# A nanobody against nitrogen regulatory protein P-II

The starting design is a nanobody whose three binding loops and framework all reach its target, nitrogen regulatory protein P-II from Fusobacteriaceae.

Target: MEEYKLLRIICDSSLEDELVGILAGEGIEEYTIFPSLKGSWEKTKKHLDNHVWPGTDSIIFTVLEKNRCEKIIEKFKMKKESMDYYITFKILVTSVDLYLK

Starting nanobody: QVQLQESGGGLVQAGDSLRLSCAASGRTSSIVIMGWFRQAPGKEREFVAGIEAKHGITHYADFVKGRFTISRDNVKNTVYLQMNSLKPEDTAVYYCAARAFERIGGKLTLRDYWGQGTQVTVSS

Folding the sequences together gives this model.
Amino acid sequence: MEEYKLLRIICDSSLEDELVGILAGEGIEEYTIFPSLKGSWEKTKKHLDNHVWPGTDSIIFTVLEKNRCEKIIEKFKMKKESMDYYITFKILVTSVDLYLK
Amino acid sequence: QVQLQESGGGLVQAGDSLRLSCAASGRTSSIVIMGWFRQAPGKEREFVAGIEAKHGITHYADFVKGRFTISRDNVKNTVYLQMNSLKPEDTAVYYCAARAFERIGGKLTLRDYWGQGTQVTVSS
């Protein structure tokens, strides 16, 4: 029995293309994007600058086999670690009880 | 690096219109959002309007109340602020600003870039 995971990535809209690129680099080409959403996930903070900019969020939504999901999560962890600022970039994973493809 | 060049400020009467322009050059593909802040004498710089590079979503400060419109020309990497129904309270130096990704010390960060400012004076 294959185990599937639902991957949701909530990100500042500026990250959308790069995160989709990471998915593509792992051969993941099926997903839905919910673009240009209002969100309240702790506004972007810049350590050296206190000017507040508005923005929107995006949600990248896909269903992956468990092992593929674990691999992509490691790529996203590496991406988060390469960034030196606060920006909305949340990764949520839940189990899927039934996936009718 | 991003460089910003404003134009279009001046002296006008209450009720008049002005159009500000801001051309971006340099690493413009790294721009996340571009727009305008203003600073009146004795006050802190405040956000006026912005447009996101992704999807073109526009944002306005509450005091704009539909009087200003931000737009962009992606070919020219230029944003415009159309300012209608100007009031003496709009008198300020208007700064074009951009927030962009930049790599510093092997890490990716967000950085603000500012133009030199253009004076808008609205007389009663």

Binder I33, F37, A97, R99 and D112 surround the target's W53. CDR2 meets target E16, D17 and T56, while CDR3 runs along target residues 81 to 84.

All structures and binding outcomes here are computed, not measured. Numbering is sequential along each chain, and residues belong to the binder unless marked as the target's. Each trial is compared with the reference, the best design so far.

## The loops and the target's W53

Trial 1. What does V32T + R103Y do to the starting design?

Prediction: It outperforms the start in silico and becomes the reference. T32 rests on target S14, as valine did. R103 had no steady partner, whereas Y103 hydrogen-bonds to target K79. Replacing a positive charge near that lysine may help, but neither change is tested alone.

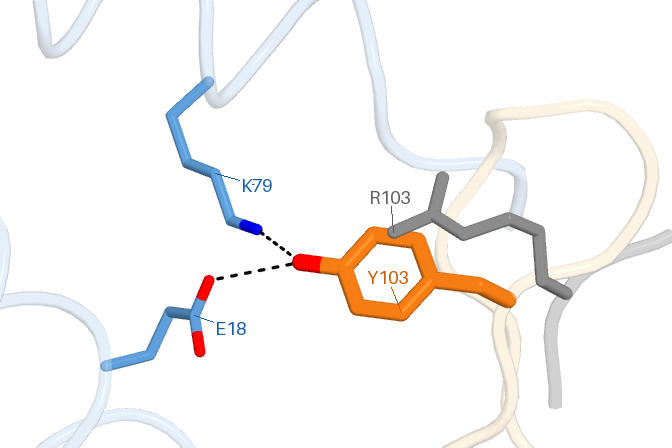
R103Y near target E18 and K79, with the old side chain gray, the new one orange and target residues blue. Each close-up shows one of several predicted models, with close polar atoms joined by dashes; the text counts only contacts that most of the models share.

Trial 2. How does A97Y + A98M fare?

Prediction: The pair underperforms in silico and is dropped. A97 lies against target W53, but Y97 meets target V52 instead, and M98 finds no steady partner. F47 shifts from target P54 to W53, suggesting that added bulk displaces this target loop.

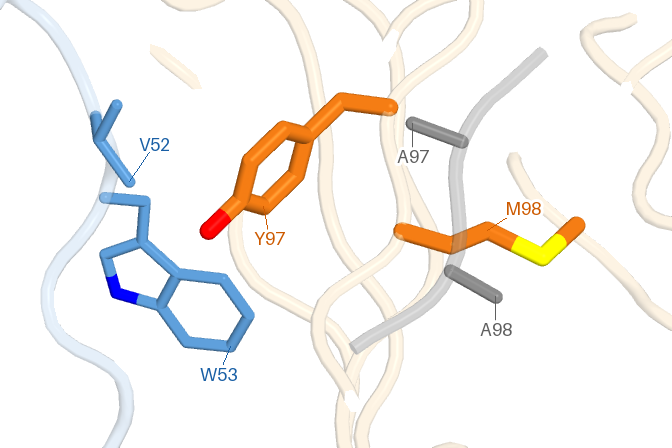
A97Y + A98M beside target V52 and W53.

Trial 3. What follows from G35L + K54G?

Prediction: This design underperforms by a wide margin in silico. L35 adds packing on target W53 and P54, but G54 gives up the lysine's salt bridges to target E16 and D17, and D112 loses its hydrogen bond to target W53. Leaving the acidic pair unpartnered is a plausible cost.

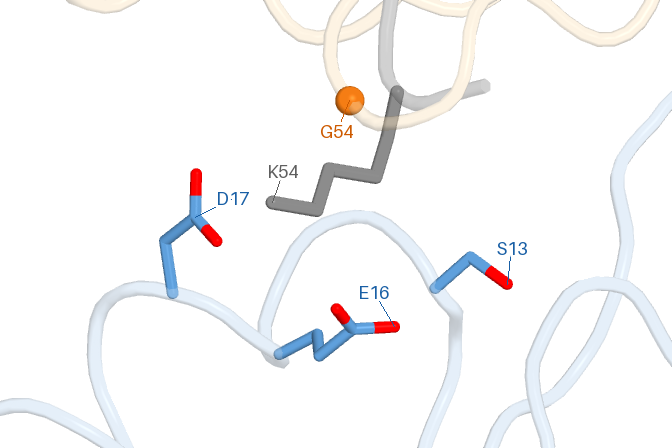
K54G with target S13, E16 and D17.

Trial 4. What about H59Y + R99V + L108H?

Prediction: It badly underperforms in silico. In the reference, H59 covers target P54 and G55, R99 lies on target W53, and L108 pairs its backbone with target S82 and D84. The variant cannot be placed reliably, so no single change can be blamed.

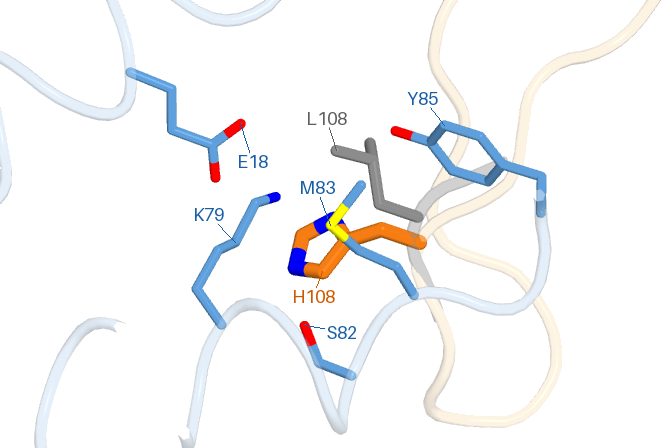
L108H with target E18, K79, S82, M83 and Y85.

Trial 5. Where does I33F + A98M + Y103E land?

Prediction: It ties in silico, and the reference stays. F33 keeps isoleucine's contacts with target W53 and P54, and M98 only grazes that tryptophan. The hydrogen bonds from position 103 to target K79 and from D112 to target W53 disappear, while W114 gains packing on the tryptophan. Gains and losses may cancel.

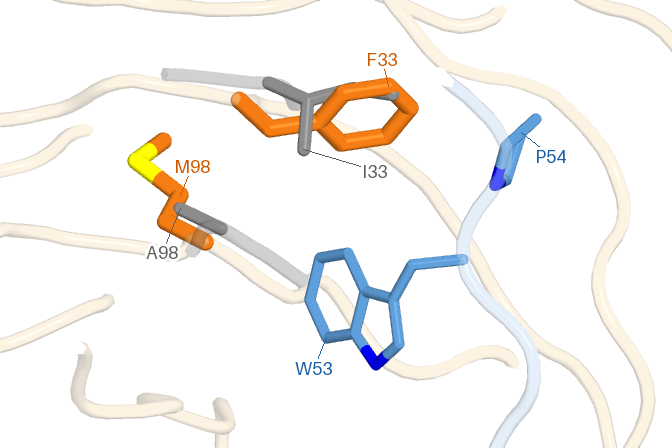
I33F + A98M beside target W53 and P54.

## CDR2 and CDR3 contacts

Trial 6. What is the effect of E52Y?

Prediction: Tyrosine underperforms heavily in silico. Glutamate hydrogen-bonds to both the backbone and side chain of target T56. Tyrosine keeps only the backbone bond and leans toward target S13 and S14, while H55 and H59 lose packing on target P35 and P54, respectively. A carboxylate seems to fit this polar site better than a large ring.

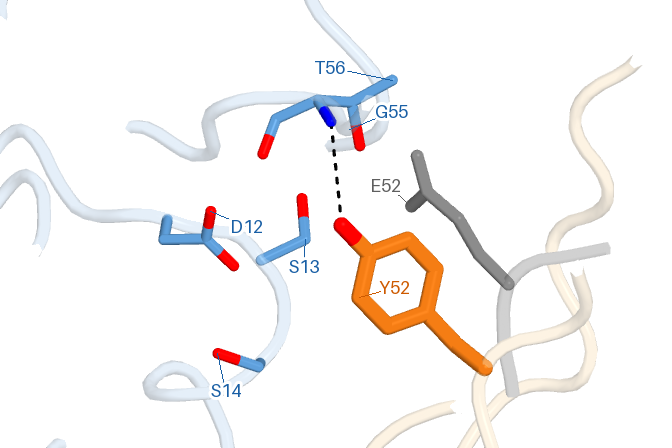
E52Y among target D12, S13, S14, G55 and T56.

Trial 7. How does I57V + F101L + T109S compare?

Prediction: The trio outperforms the reference in silico and is carried forward. V57 eases away from target S36, and L101 keeps target S14 while trading L15 for Y85. S109 hydrogen-bonds to target D84, which threonine merely touched. That bond could contribute, though the gain belongs to the set.

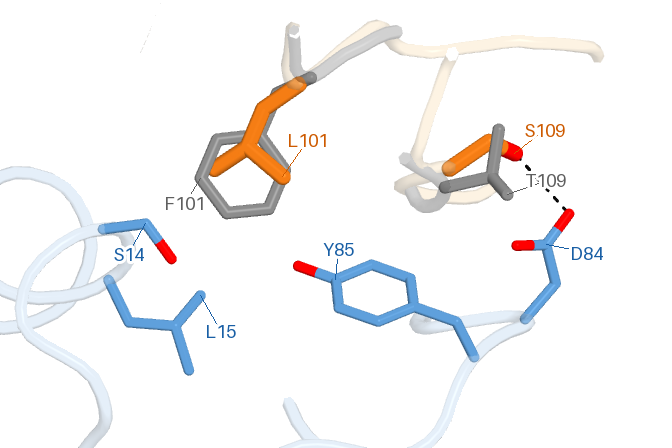
F101L + T109S with target S14, L15, D84 and Y85.

Trial 8. What does A97M do?

Prediction: It underperforms in silico. Methionine still touches target W53, and L110 even gains contacts with target Y86. The contacts do not explain the loss, though crowding is possible.

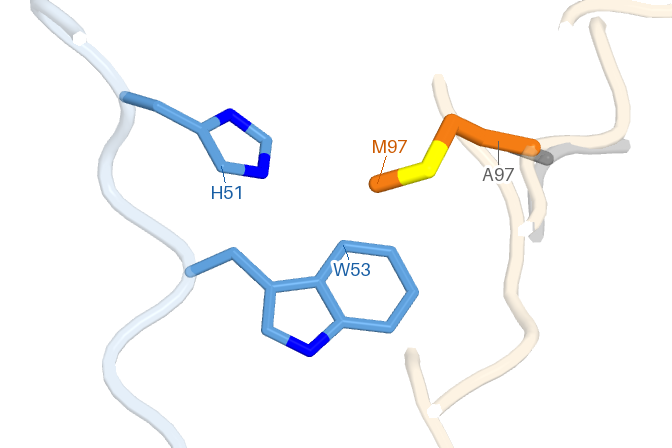
A97M beside target H51 and W53.

Trial 9. And A97T?

Prediction: Threonine underperforms in silico, with the target W53 contact preserved. Tyrosine, methionine and threonine are all larger than alanine, which suggests that space here is tight.

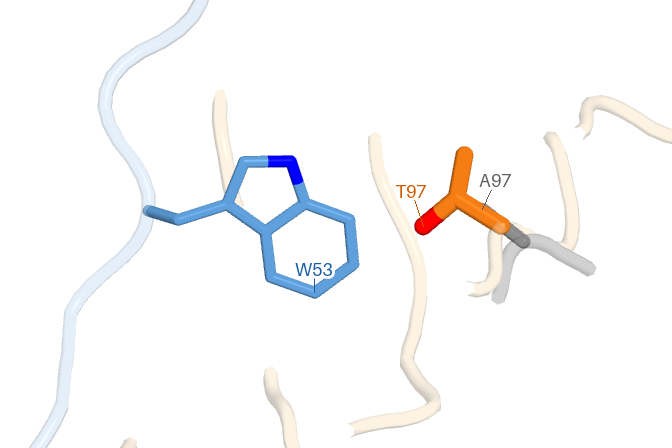
A97T next to target W53.

Trial 10. What comes of V57L + L108N?

Prediction: The pair underperforms sharply in silico. L57 settles against target T56. N108 retains the backbone pairing and the target M83 contact, and adds a hydrogen bond to target S82. However, E52, L101 and Y103 lose contacts with target G55, S14 and E18, respectively. A polar amide may sit poorly beside methionine, or L57 may disturb CDR2.

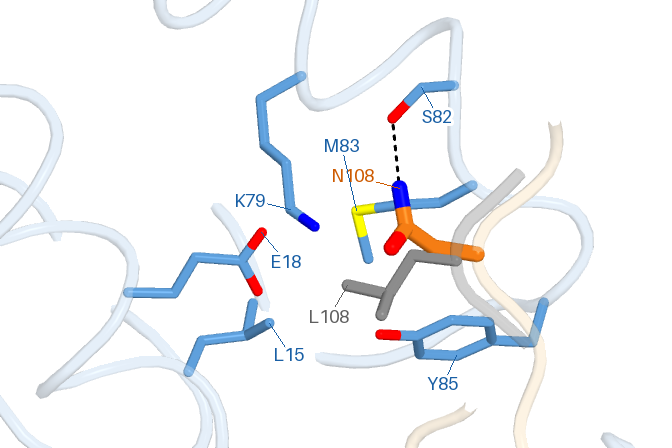
L108N with target L15, E18, K79, S82, M83 and Y85.

Trial 11. How does H59T + Y103F perform?

Prediction: In silico, it underperforms severely. T59 touches target P54 but no longer G55, and E52 loses its bond to the target T56 backbone. F103 lacks the hydroxyl that bonded to target E18 and K79. Since Y103E was tolerated in trial 5, the CDR2 disturbance is the likelier cause, though it is not isolated.

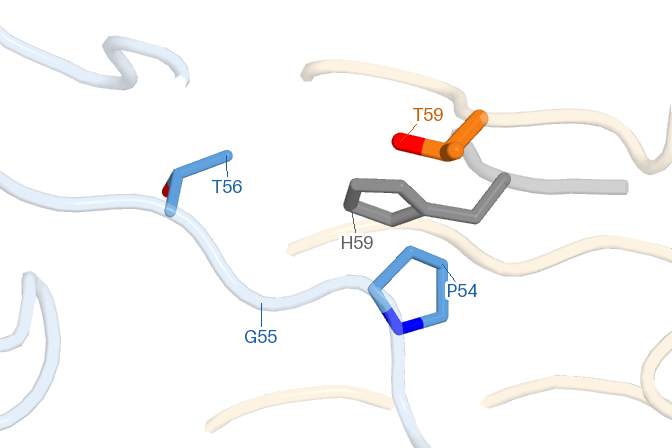
H59T beside target P54, G55 and T56.

Trial 12. What happens with G35I?

Prediction: It matches the reference in silico and is not kept. Isoleucine packs on target W53 and P54, where glycine made little contact. Tolerance of this bulk points toward K54G as the problem in trial 3.

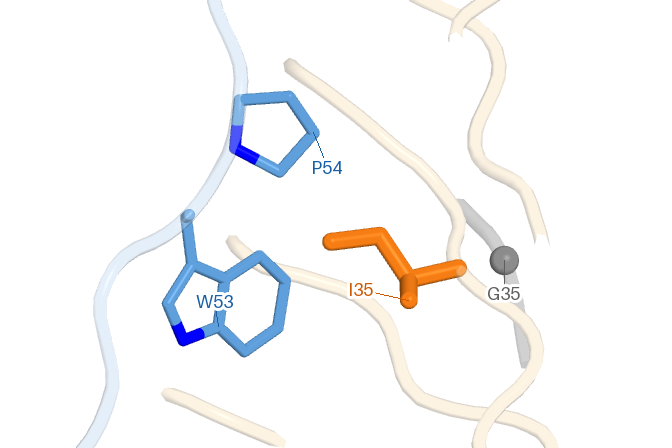
G35I with target W53 and P54.

## Along CDR3

Trial 13. What does L110F bring?

Prediction: It outperforms the reference in silico and replaces it. Leucine touched target Y85, whereas phenylalanine packs on target Y86 and I87, and its backbone hydrogen-bonds to the former. The ring probably covers this hydrophobic patch better, outweighing lost contacts from L101 to target S14 and Y103 to target E18.

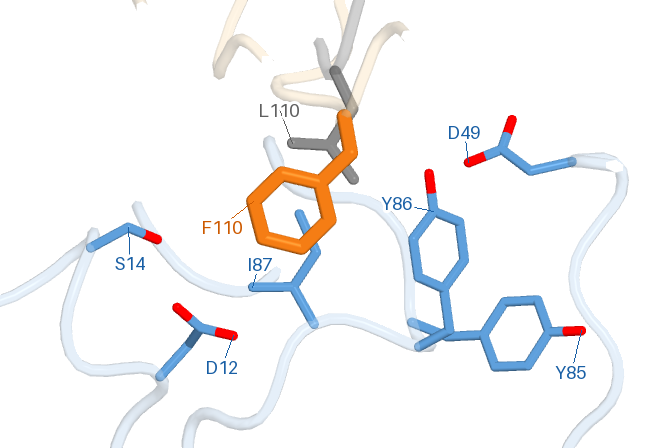
L110F among target D12, S14, D49, Y85, Y86 and I87.

Trial 14. How does A97Y + S109D turn out?

Prediction: It underperforms in silico. Y97 again meets target V52 in place of W53, and K54 loses its salt bridge to target E16. D109 replaces a hydrogen bond to target D84 with a nearby like charge. Both crowding and repulsion are plausible.

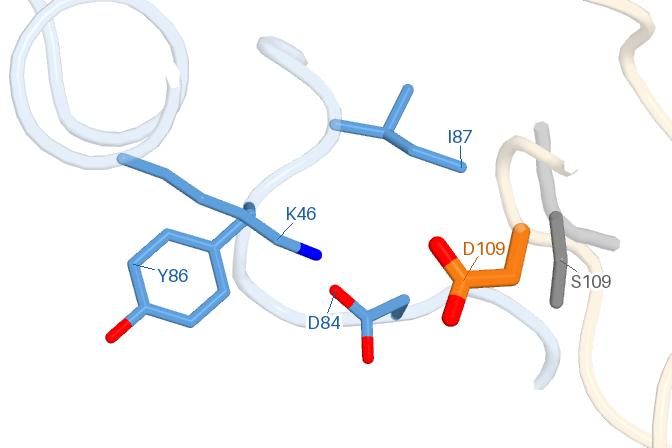
S109D with target K46, D84, Y86 and I87.

Trial 15. What results from L108T + D112E?

Prediction: The design holds level in silico and is not adopted. T108 preserves the backbone bonds and the target M83 contact. The longer E112 still bonds to target W53 and adds bonds to target H51, while Y103 lets go of target K79. The new bonds bring no net gain.

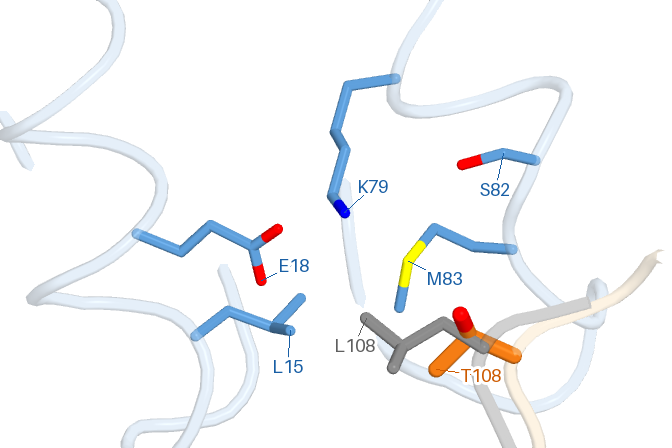
L108T with target L15, E18, K79, S82 and M83.

Trial 16. What of G35P + L108F + D112E?

Prediction: It draws even in silico, leaving the reference in place. P35 touches target W53, and E112 keeps its bond to that ring but sits near the like-charged target D49. Y103 loses target K79. F108 maintains the backbone pairing, which evidently accommodates varied side chains.

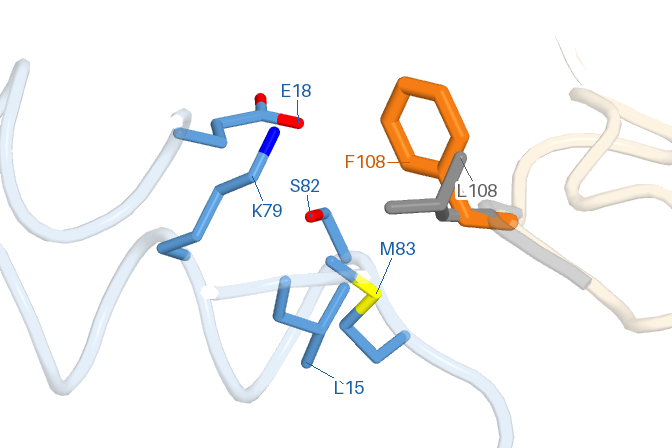
L108F with target L15, E18, K79, S82 and M83.

Trial 17. What does R99Q change?

Prediction: Glutamine underperforms by a large margin in silico. In the reference, R99 lies on target W53 and forms a salt bridge with target D12. Q99 keeps the packing and bonds to target H47, but it is neutral, so the charge appears to matter.

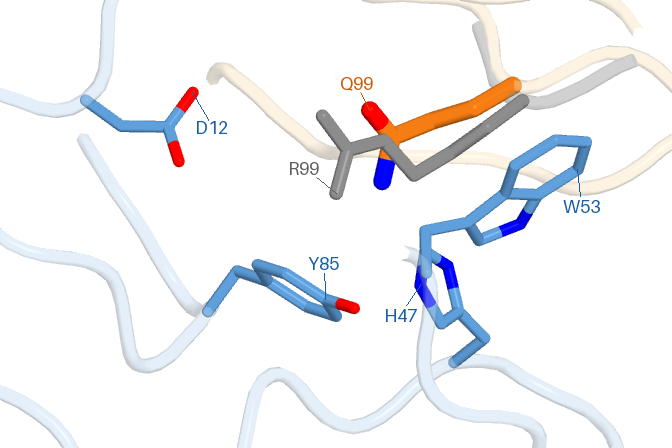
R99Q among target D12, H47, W53 and Y85.

Trial 18. How does R99G + L101F do?

Prediction: It underperforms in silico and is set aside. G99 forfeits the target D12 salt bridge and most contact with target W53. F101 packs on target S14, L15 and Y85, where leucine made only glancing contacts. That may explain why the drop is smaller than with R99Q.

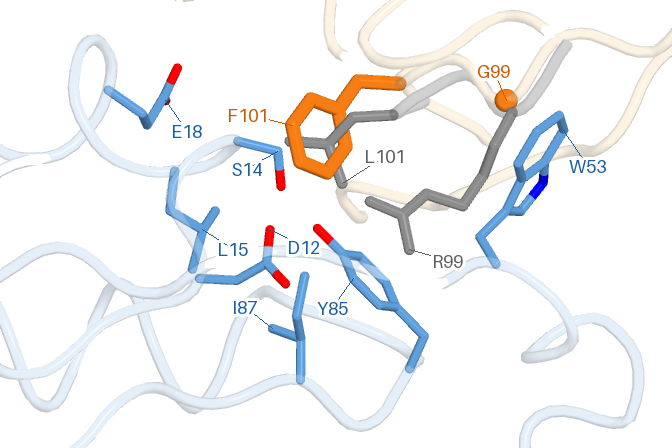
L101F + R99G with target D12, S14, L15, E18, W53, Y85 and I87.

## The whole interface

The best design comes from trial 13 and carries V32T + I57V + F101L + R103Y + T109S + L110F. It far outperforms the start in silico, with a confidently modelled interface.

Final nanobody: QVQLQESGGGLVQAGDSLRLSCAASGRTSSITIMGWFRQAPGKEREFVAGIEAKHGVTHYADFVKGRFTISRDNVKNTVYLQMNSLKPEDTAVYYCAARALEYIGGKLSFRDYWGQGTQVTVSS

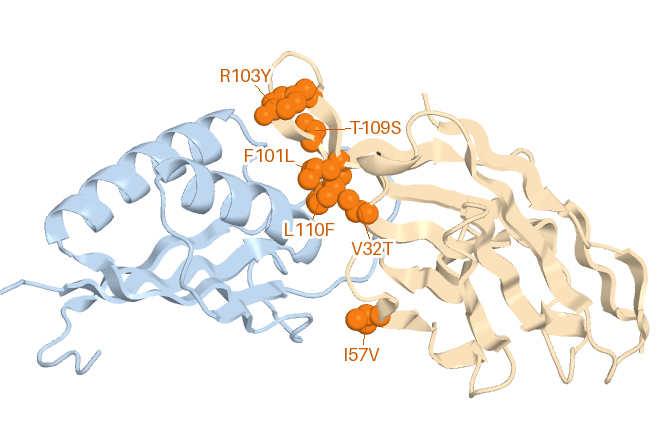
The final complex, with the target pale blue, the binder pale orange and side chains that differ from the start as orange spheres.

The predictions favor enclosing target W53 with I33, F37, F47, R99 and D112, beside a small alanine at 97. They favor positive side chains at 99, facing target D12, and at 54, facing target E16 and D17. CDR2 does best with glutamate at 52 bonding to target T56 and histidine at 59 covering target P54 and G55.

In CDR3, they favor backbone pairing at 108, where leucine, threonine and phenylalanine all appear acceptable, and an aromatic ring at 110 against target Y86 and I87. Serine at 109 and tyrosine at 103 accompany gains, though neither is tested alone.

They argue against enlarging 97, putting a large ring at 52 or removing the charge at 99. Less certainly, they disfavor losing K54, replacing H59, or placing an acid beside target D84.